Interviewer: The target is a PAS domain-containing protein from Bacillales, perhaps a single domain of it. Its sequence: MVDIKLTCVPLRSGEQTIGGLVTLERLERPMHIISVFSTDGVFTYISPTVTPLLGYLPEEVIGKPSAAFNHPDEIMQLVEFRGLSYIERDSVRFIGRVRHKNGEYRLYETTSEYVRDESGEIVQTICIGRDITGLRQAEGR
The binder is a nanobody of 115 residues. The starting design: QVQLVESGGGLVQAGGSLRLSCAASGFTDSDHDGYWYRQAPGKEREWVAAIFGDTDEEEYADSVKGRFTISRDNAKNTVYLQMNSLKPEDTAVYYCYVVDTGEYWGQGTQVTVSA

A model of the two together, with the target as the first chain:
């Protein structure tokens, strides 16, 4: 519910800009969850889209590790992912099952980008997750 | 500070039963998620069972479904794994793992199932 296209159109008289028209367009249904993790691997931010997509209020998520919401069979991969062990890359991509508040699992593709301080150490991780459950089922094989 | 102590491991014949316990201390919240993992020699650690703190819903790996039961006693802050119909392939070090505001691992308890 949060993806909005903003378009600004200048109104001109000759070379002089005399005003503007601003349009707001809702481009699509919410498709992404944006989140931020501390170096300890806990959520410090999650976008409100988590509610329509996964059923949680943001305050139910903040302060918890991502492992609390992932399928247990994938937790060892998540530990490696948060360990930042091959930090030569600026981003990584993870596909895994995320538990909806109703108990169902949704398949999520998550791209993570690292935020570094002046010494090059990672201080935060910014993630964009997309529910791909329907895409996998529609492809069938 | 959160600490986990596993107990209940040992040597048992195939077809037998064991009950593992994971006593937790130092939690600020009584409704934590609890997990059991296991690691056989030379293999990667694998998930066995989970119990979720909010709902008490249980999930199991396919290899143990119907034989193992995870449970929890909030008054004792303890997670249990009842293991029935044990097989030699269940031989492993079993690890308790707990999630609330942090992630915590136990030191492990050995389970050995003789043929």
């Amino acid at each position: 519910m949060v993806d909005i296209k903003l378009t600004c159109v200048p109104l001109r008289s000759g070379e002089q800009t005399i005003g503007g028209l601003v349009t707001l367009e809702r481009l699509e249904r919410p498709m992404h969850i944006i989140s931020v993790f501390s170096t300890d691997g806990v959520f410090t931010y999650i976008s409100p889209t988590v509610t329509p997509l996964l059923g949680y209020l943001p305050e139910e998520v903040i302060g918890k590790p991502s492992a609390a919401f992932n399928h247990p069979d994938e937790i060892m991969q998540l530990v490696e992912f948060r360990g930042l062990s091959y930090i030569e890359r600026d981003s990584v991509r993870f596909i895994g099952r995320v538990r909806h508040k109703n108990g169902e699992y949704r398949l999520y593709e998550t791209t993570s980008e690292y935020v570094r301080d002046e010494s090059g150490e990672i201080v935060q991780t910014i993630c964009i997750g997309r529910d791909i459950t329907g895409l996998r089922q529609a492809e069938g094989r | 500070q959160v600490q986990l102590v596993e107990s209940g491991g040992g040597l048992v014949q195939a077809g037998g039963s064991l009950r593992l316990s994971c006593a937790a201390s130092g939690f600020t919240d009584s409704d934590h998620d609890g997990y059991w993992y296991r690691q056989a020699p030379g293999k990667e650690r694998e998930w066995v069972a989970a119990i979720f703190g909010d709902t008490d819903e249980e999930e199991y790996a396919d290899s143990v479904k119907g034989r193992f039961t995870i449970s929890r006693d909030n008054a004792k802050n303890t997670v249990y794994l009842q293991m029935n119909s044990l097989k030699p392939e269940d031989t492993a070090v079993y690890y308790c793992y707990v999630v609330d505001t942090g992630e915590y691992w136990g030191q492990g308890t050995q389970v050995t199932v003789s043929a």
How does that design sit on the target?

Designer: Across a patch of helix and loop, with strand residues at one edge. Counting straight along each chain, the binder's Tyr35, in CDR1, rests on the target's Pro72 and Ile75. In CDR2, Phe52 covers target Arg99, and Glu59 hydrogen-bonds to target Tyr105. In CDR3, Val99 lies against target Pro65 and Ala68, while Glu103 forms a salt bridge with target Arg82. The framework helps too: binder Trp47 packs on target His71, Pro72 and Asp73, and binder Arg45 and Trp105 pack on target Met76. All of this, structures and binding outcomes alike, is predicted from computed models of the two chains together; none of it is measured.

Interviewer: Take three edits to the starting design: Phe52 to Ala in CDR2, with Val99 to Thr and Asp100 to Ser in CDR3. Is it true that they would leave binding to the target unaffected?

Designer: No, predicted binding drops sharply, so the starting design stays the best design so far. Phe52 had covered target Arg99, Val99 had packed on target Pro65 and Ala68, and Asp100 had only grazed target Lys64 and Pro65. The new model gives no reliable placement for the binder. Probably the loss of greasy surface at 52 and 99 hurts, though the three edits can't be separated.

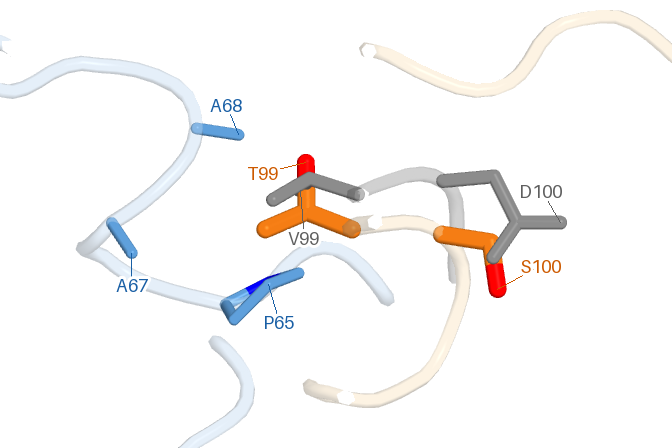
Val99 to Thr and Asp100 to Ser near target Pro65, Ala67 and Ala68, with old side chains gray, new ones orange and target residues blue. The close-ups each come from a single predicted structure, whose polar contacts are dashed; the text counts only contacts that most of the models share.

Interviewer: Now Ala50 to Trp in CDR2 and Thr101 to Gln in CDR3. Is predicted binding lower or higher after these edits?

Designer: Much lower, and neither edit is kept. Ala50 had lightly touched target Pro72, and Thr101 had lightly touched target Val42, Gly63 and Pro65. Both replacements are larger, so crowding is a fair guess, but the model can't settle on a position that would show it.

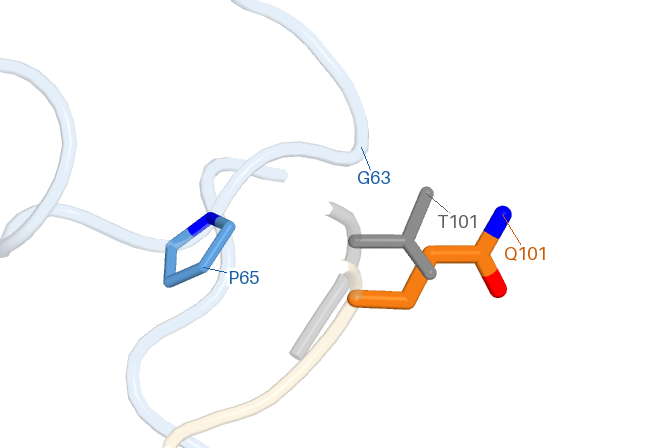
Thr101 to Gln beside target Gly63 and Pro65.

Interviewer: Next come Tyr35 to Asn in CDR1, Thr55 to Ile in CDR2 and Glu103 to Gln in CDR3. Do they cost us anything in binding to the target?

Designer: Yes, a large predicted loss, and the best design so far is unchanged. Tyr35 had packed on target Pro72 and Ile75, and Glu103 had paired with target Arg82; Thr55 had no steady contact. Gln has no charge to offer Arg82, and Asn is small and polar where an aromatic ring had met greasy residues. Either could be to blame, as the new pose is unreliable.

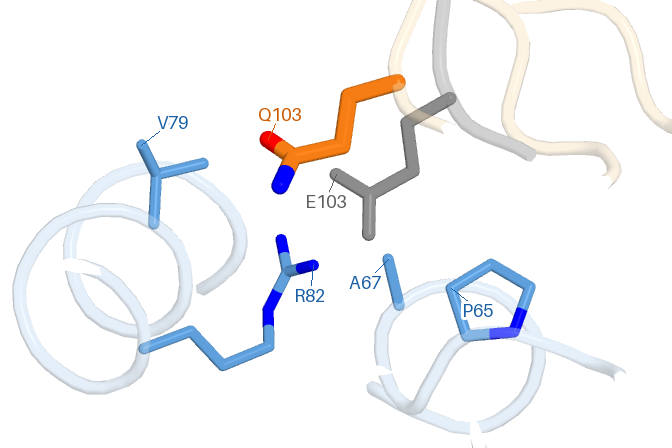
Glu103 to Gln, laid onto the earlier design's pose, with target Pro65, Ala67, Val79 and Arg82.

Interviewer: If Tyr35 became Val and Ala50 became Ile, would binding to the target suffer?

Designer: Yes, it would suffer badly by the prediction, and both edits are dropped. Val is greasy but much smaller than Tyr, so it likely covers less of target Pro72 and Ile75. Ile is bulkier than the Ala that sat lightly by target Pro72. Which matters more is unclear, since no dependable pose emerges.

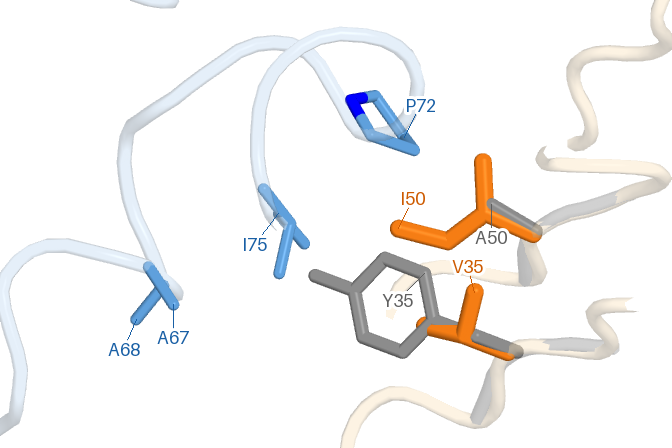
Tyr35 to Val and Ala50 to Ile, laid onto the earlier design's pose, near target Ala67, Ala68, Pro72 and Ile75.

Interviewer: Thr55 to Trp in CDR2, together with Val99 to Lys in CDR3. Is it true that this pair would leave binding unaffected?

Designer: No, binding is predicted to fall a long way, and the best design so far stands. Thr55 had no steady partner to lose. Val99 did: target Pro65 and Ala68. A charged Lys suits those greasy neighbors poorly, which may explain the loss, although Trp55 changed at the same time and the model can't place the binder with any certainty.

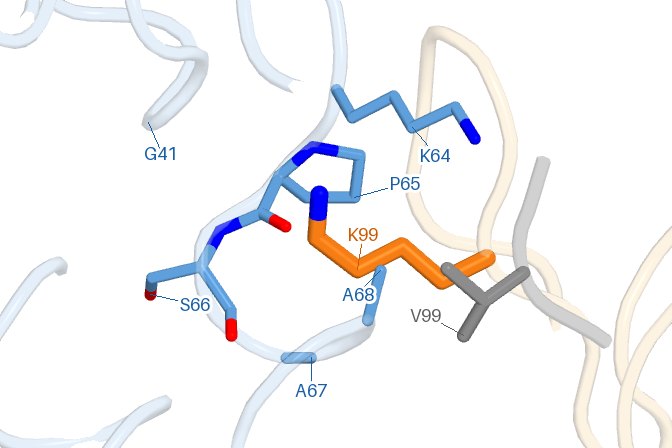
Val99 to Lys, laid onto the earlier design's pose, around target Gly41, Lys64, Pro65, Ser66, Ala67 and Ala68.

Interviewer: Phe52 to Gly in CDR2 and Thr101 to Gly in CDR3: is predicted binding lower or higher?

Designer: Far lower, so neither is carried forward. Gly has no side chain, so at 52 nothing remains to cover target Arg99, and at 101 the light touches on target Val42, Gly63 and Pro65 are at risk. The first loss looks the heavier, but that is inference; the modelled pose is too uncertain to confirm it.

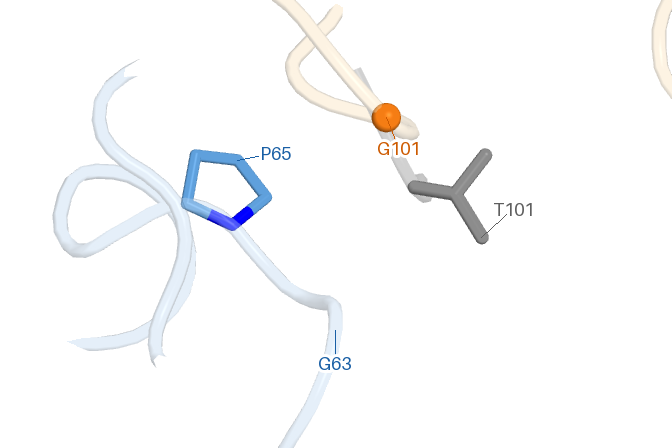
Thr101 to Gly, laid onto the earlier design's pose, beside target Gly63 and Pro65.

Interviewer: Staying in CDR3, Asp100 to Val and Gly102 to Thr. Do these edits cost us anything?

Designer: Yes, a large share of the predicted binding, and the best design so far remains the starting one. Asp100 had brushed target Lys64 and Pro65, and Gly102 had brushed Pro65. Such slight contacts don't explain so big a drop, and the new pose is too unsure to help.

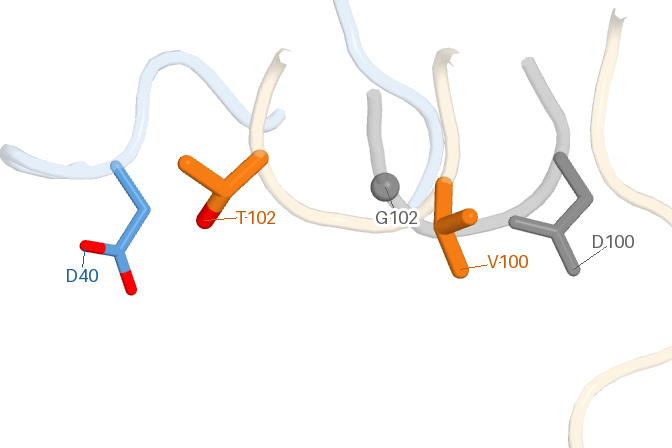
Asp100 to Val and Gly102 to Thr, with target Asp40.

Interviewer: If Tyr35 became Met and Glu103 became Leu, would binding suffer?

Designer: Yes, severely, according to the prediction, and both are set aside. Met is greasy but lacks the aromatic ring that Tyr35 laid on target Pro72 and Ile75. Leu can't form a salt bridge with target Arg82. The lost charge is a likely contributor, but the edits came together and no trustworthy pose results.

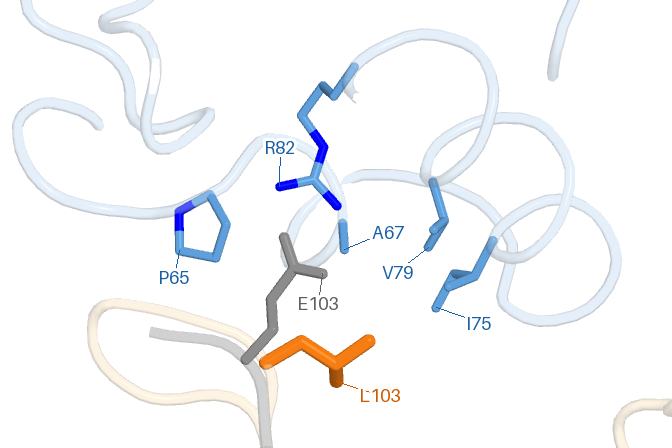
Glu103 to Leu, laid onto the earlier design's pose, with target Pro65, Ala67, Ile75, Val79 and Arg82.

Interviewer: Asp54 to Met in CDR2, with Tyr97 to Met and Asp100 to Thr in CDR3. Is it true that these three would leave binding unaffected?

Designer: No, predicted binding rises, and all three are carried forward in a new best design so far. Asp54 had no steady contact; Met54 packs on target Tyr56, Glu60 and Lys64. Met97 still packs on target Ile75, as Tyr97 did, and Thr100 still only grazes Lys64 and Pro65. Binder Glu103 shifts its packing from target Pro65 to Val79. The clearest gain is Met54's long, greasy side chain, though no edit was tested alone.

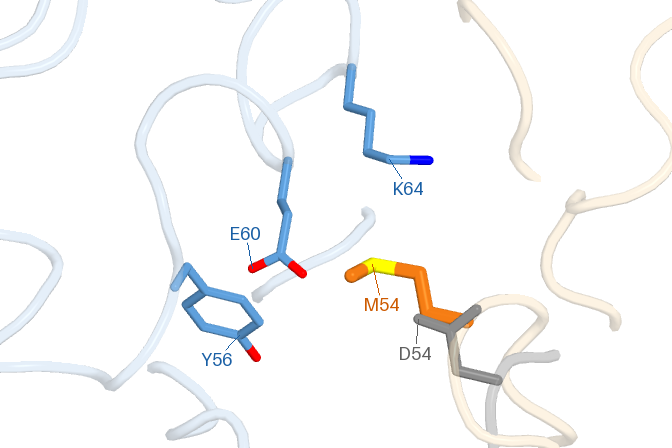
Asp54 to Met, with target Tyr56, Glu60 and Lys64.

Interviewer: On that design, Asp33 to Lys in CDR1, with Ala50 to Arg and Phe52 to Tyr in CDR2. Is predicted binding lower or higher?

Designer: Much lower, and none of the three is kept. Asp33 had just touched target Ala68, Ala50 had just touched Pro72, and Phe52 had packed on Arg99. Lys33 and Arg50 add bulk and positive charge, a plausible cause with target Arg99 in the area, but the binder's placement is again unreliable and Tyr52 can't be judged from this.

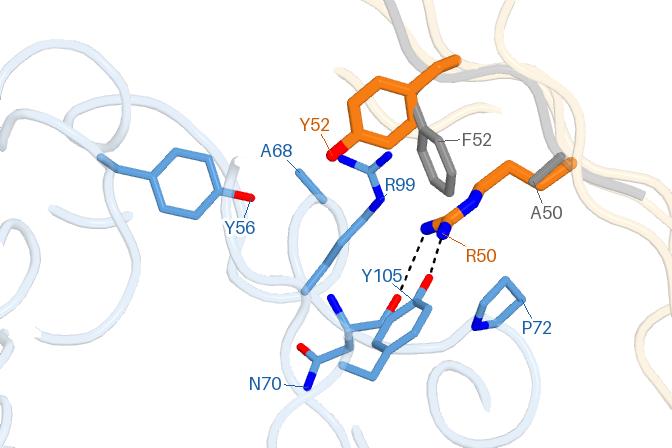
Ala50 to Arg and Phe52 to Tyr, with target Tyr56, Ala68, Asn70, Pro72, Arg99 and Tyr105.

Interviewer: Met54 back to Asp, plus Thr100 to Asn. Do these edits cost us anything?

Designer: Yes, some predicted binding is lost, though not on the largest scale, and the best design so far keeps Met54 and Thr100. Asp54 gives up the packing on target Tyr56, Glu60 and Lys64. Asn100 brushes Lys64 and Pro65 just as Thr100 did. The contacts therefore point to position 54, without proving it.

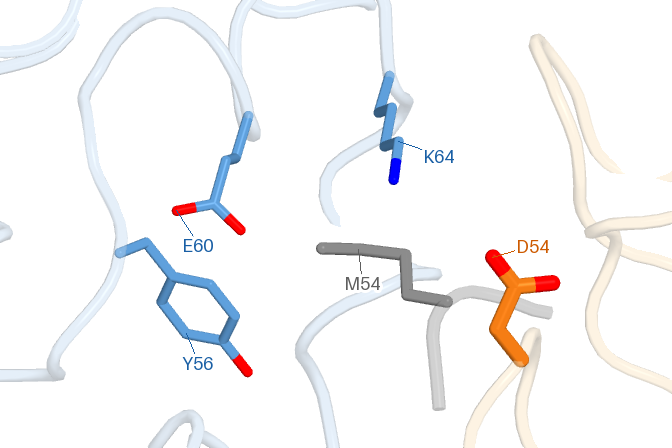
Met54 to Asp, with target Tyr56, Glu60 and Lys64.

Interviewer: If Thr100 became Asn and Glu103 became Tyr, would binding suffer?

Designer: Yes, the prediction is a plain drop, and neither edit is adopted. Asn100 keeps the same faint contacts. Tyr103 packs on target Pro65, Ala67, Ile75 and Val79 and hydrogen-bonds to the backbone of Ala67, so it gains contacts. What it gives up is Glu103's salt bridge with target Arg82, and that lost charge pairing may outweigh the rest.

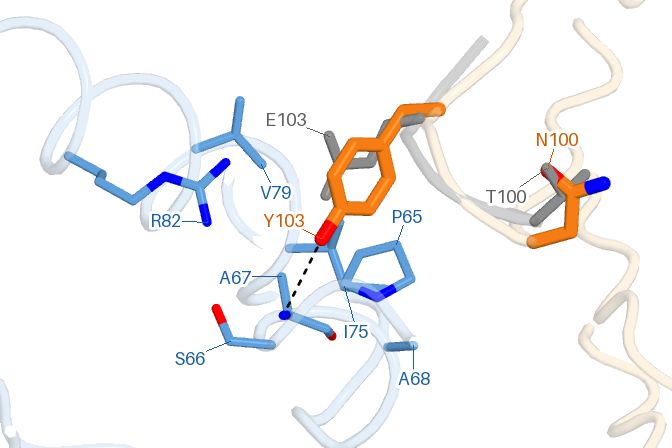
Thr100 to Asn and Glu103 to Tyr, among target Pro65, Ser66, Ala67, Ala68, Ile75, Val79 and Arg82.

Interviewer: Phe52 to Tyr in CDR2 and Thr101 to Ser in CDR3. Is it true that this pair would leave binding unaffected?

Designer: No, binding is predicted to rise, and both edits join the best design so far. Tyr52 still packs on target Arg99 and now hydrogen-bonds to Arg99 and Tyr105. Ser101 keeps the light touches on Val42, Gly63 and Pro65 and adds one on Asp40. A ring that also carries a polar group seems to suit this spot, though Ser101 may contribute.

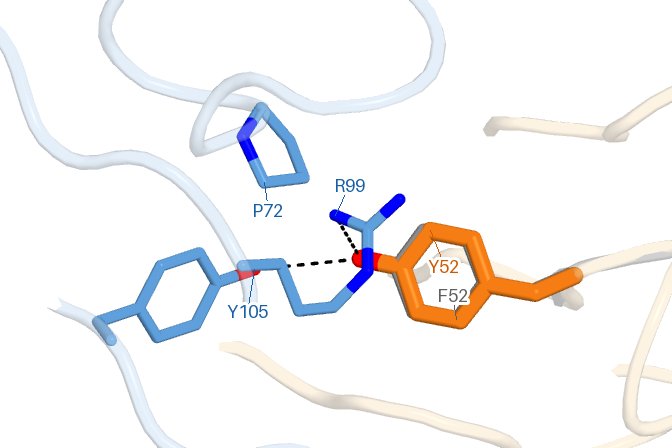
Phe52 to Tyr, with target Pro72, Arg99 and Tyr105.

Interviewer: Three Trp edits: Asp31 and Tyr35 in CDR1, and Tyr52 in CDR2, each to Trp. Is predicted binding lower or higher?

Designer: Far lower, and the best design so far is unchanged. Trp31 packs on target Lys64 but loses Asp31's salt bridge with it. Trp35 still packs on Pro72 and Ile75. Trp52 packs on Pro72 and Arg99 but loses the hydrogen bonds to Arg99 and Tyr105. Binder Glu57 and Glu59 gain salt bridges with Arg99, yet Tyr37 loses its packing on Met76, and Met54 loses Tyr56 and Lys64. The lost polar contacts probably matter, but the blame can't be divided.

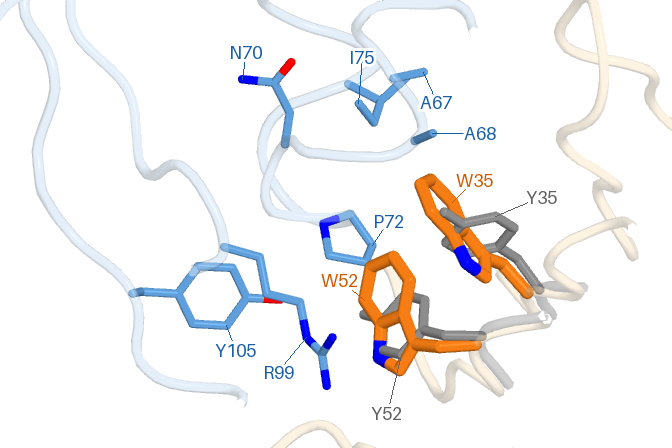
Tyr35 to Trp and Tyr52 to Trp, with target Ala67, Ala68, Asn70, Pro72, Ile75, Arg99 and Tyr105.

Interviewer: Asp33 to Asn in CDR1 and Glu57 to Leu in CDR2. Do they cost us anything?

Designer: No, they gain predicted binding, and both are carried forward. Asp33 had only touched target Ala68; Asn33 hydrogen-bonds to its backbone. Leu57 extends Glu57's faint contact with Gly103 to Lys101 and Asn102. The new hydrogen bond is the more distinct change, but the two edits weren't separated.

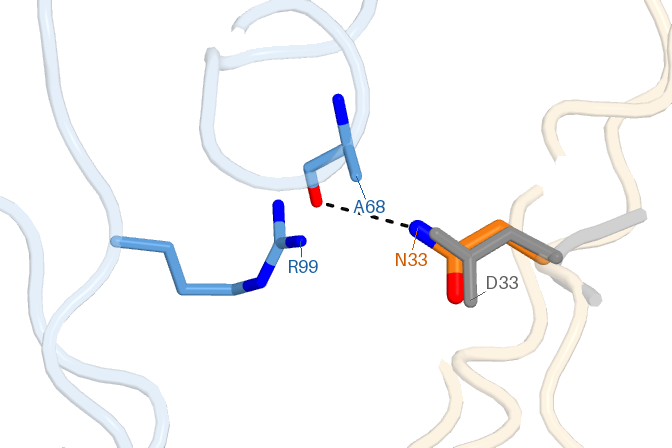
Asp33 to Asn, with target Ala68 and Arg99.

Interviewer: Which design is the overall best, then?

Designer: This last one, predicted to bind far better than the starting design, with a confidently modelled interface. It carries Asn33, Tyr52, Met54, Leu57, Met97, Thr100 and Ser101. Whether it really binds is unknown. Its sequence: QVQLVESGGGLVQAGGSLRLSCAASGFTDSDHNGYWYRQAPGKEREWVAAIYGMTDLEEYADSVKGRFTISRDNAKNTVYLQMNSLKPEDTAVYYCMVVTSGEYWGQGTQVTVSA

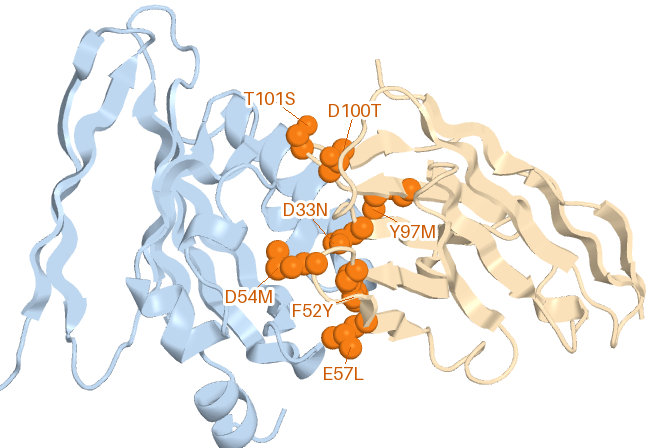
The whole final complex, target pale blue and binder pale orange, with the side chains that differ from the start as orange spheres.

Interviewer: So what does this target want from a binder?

Designer: The predictions favor an aromatic Tyr at 35 against target Pro72 and Ile75; Asn, Val, Met and Trp all appeared in losing designs, always alongside other edits. They favor Tyr at 52, to pack on Arg99 and hydrogen-bond to it and Tyr105; Ala, Gly and Trp there came with large losses. At 54, a long greasy Met suits Tyr56, Glu60 and Lys64 better than Asp seems to.

Keep Glu at 103 for Arg82: Gln, Leu and Tyr, all without its charge, each came with a loss. Keep greasy Val at 99 by Pro65 and Ala68, rather than Thr or Lys. Asn at 33 looks useful for the backbone of Ala68, and Asp31 for its salt bridge with Lys64. Avoid bulk at 50, where Trp, Ile and Arg all accompanied large drops. The framework contacts from Tyr37, Arg45, Trp47 and Trp105 were never edited, so their worth is untested. Most edits came in groups, so treat these as leanings, not rules.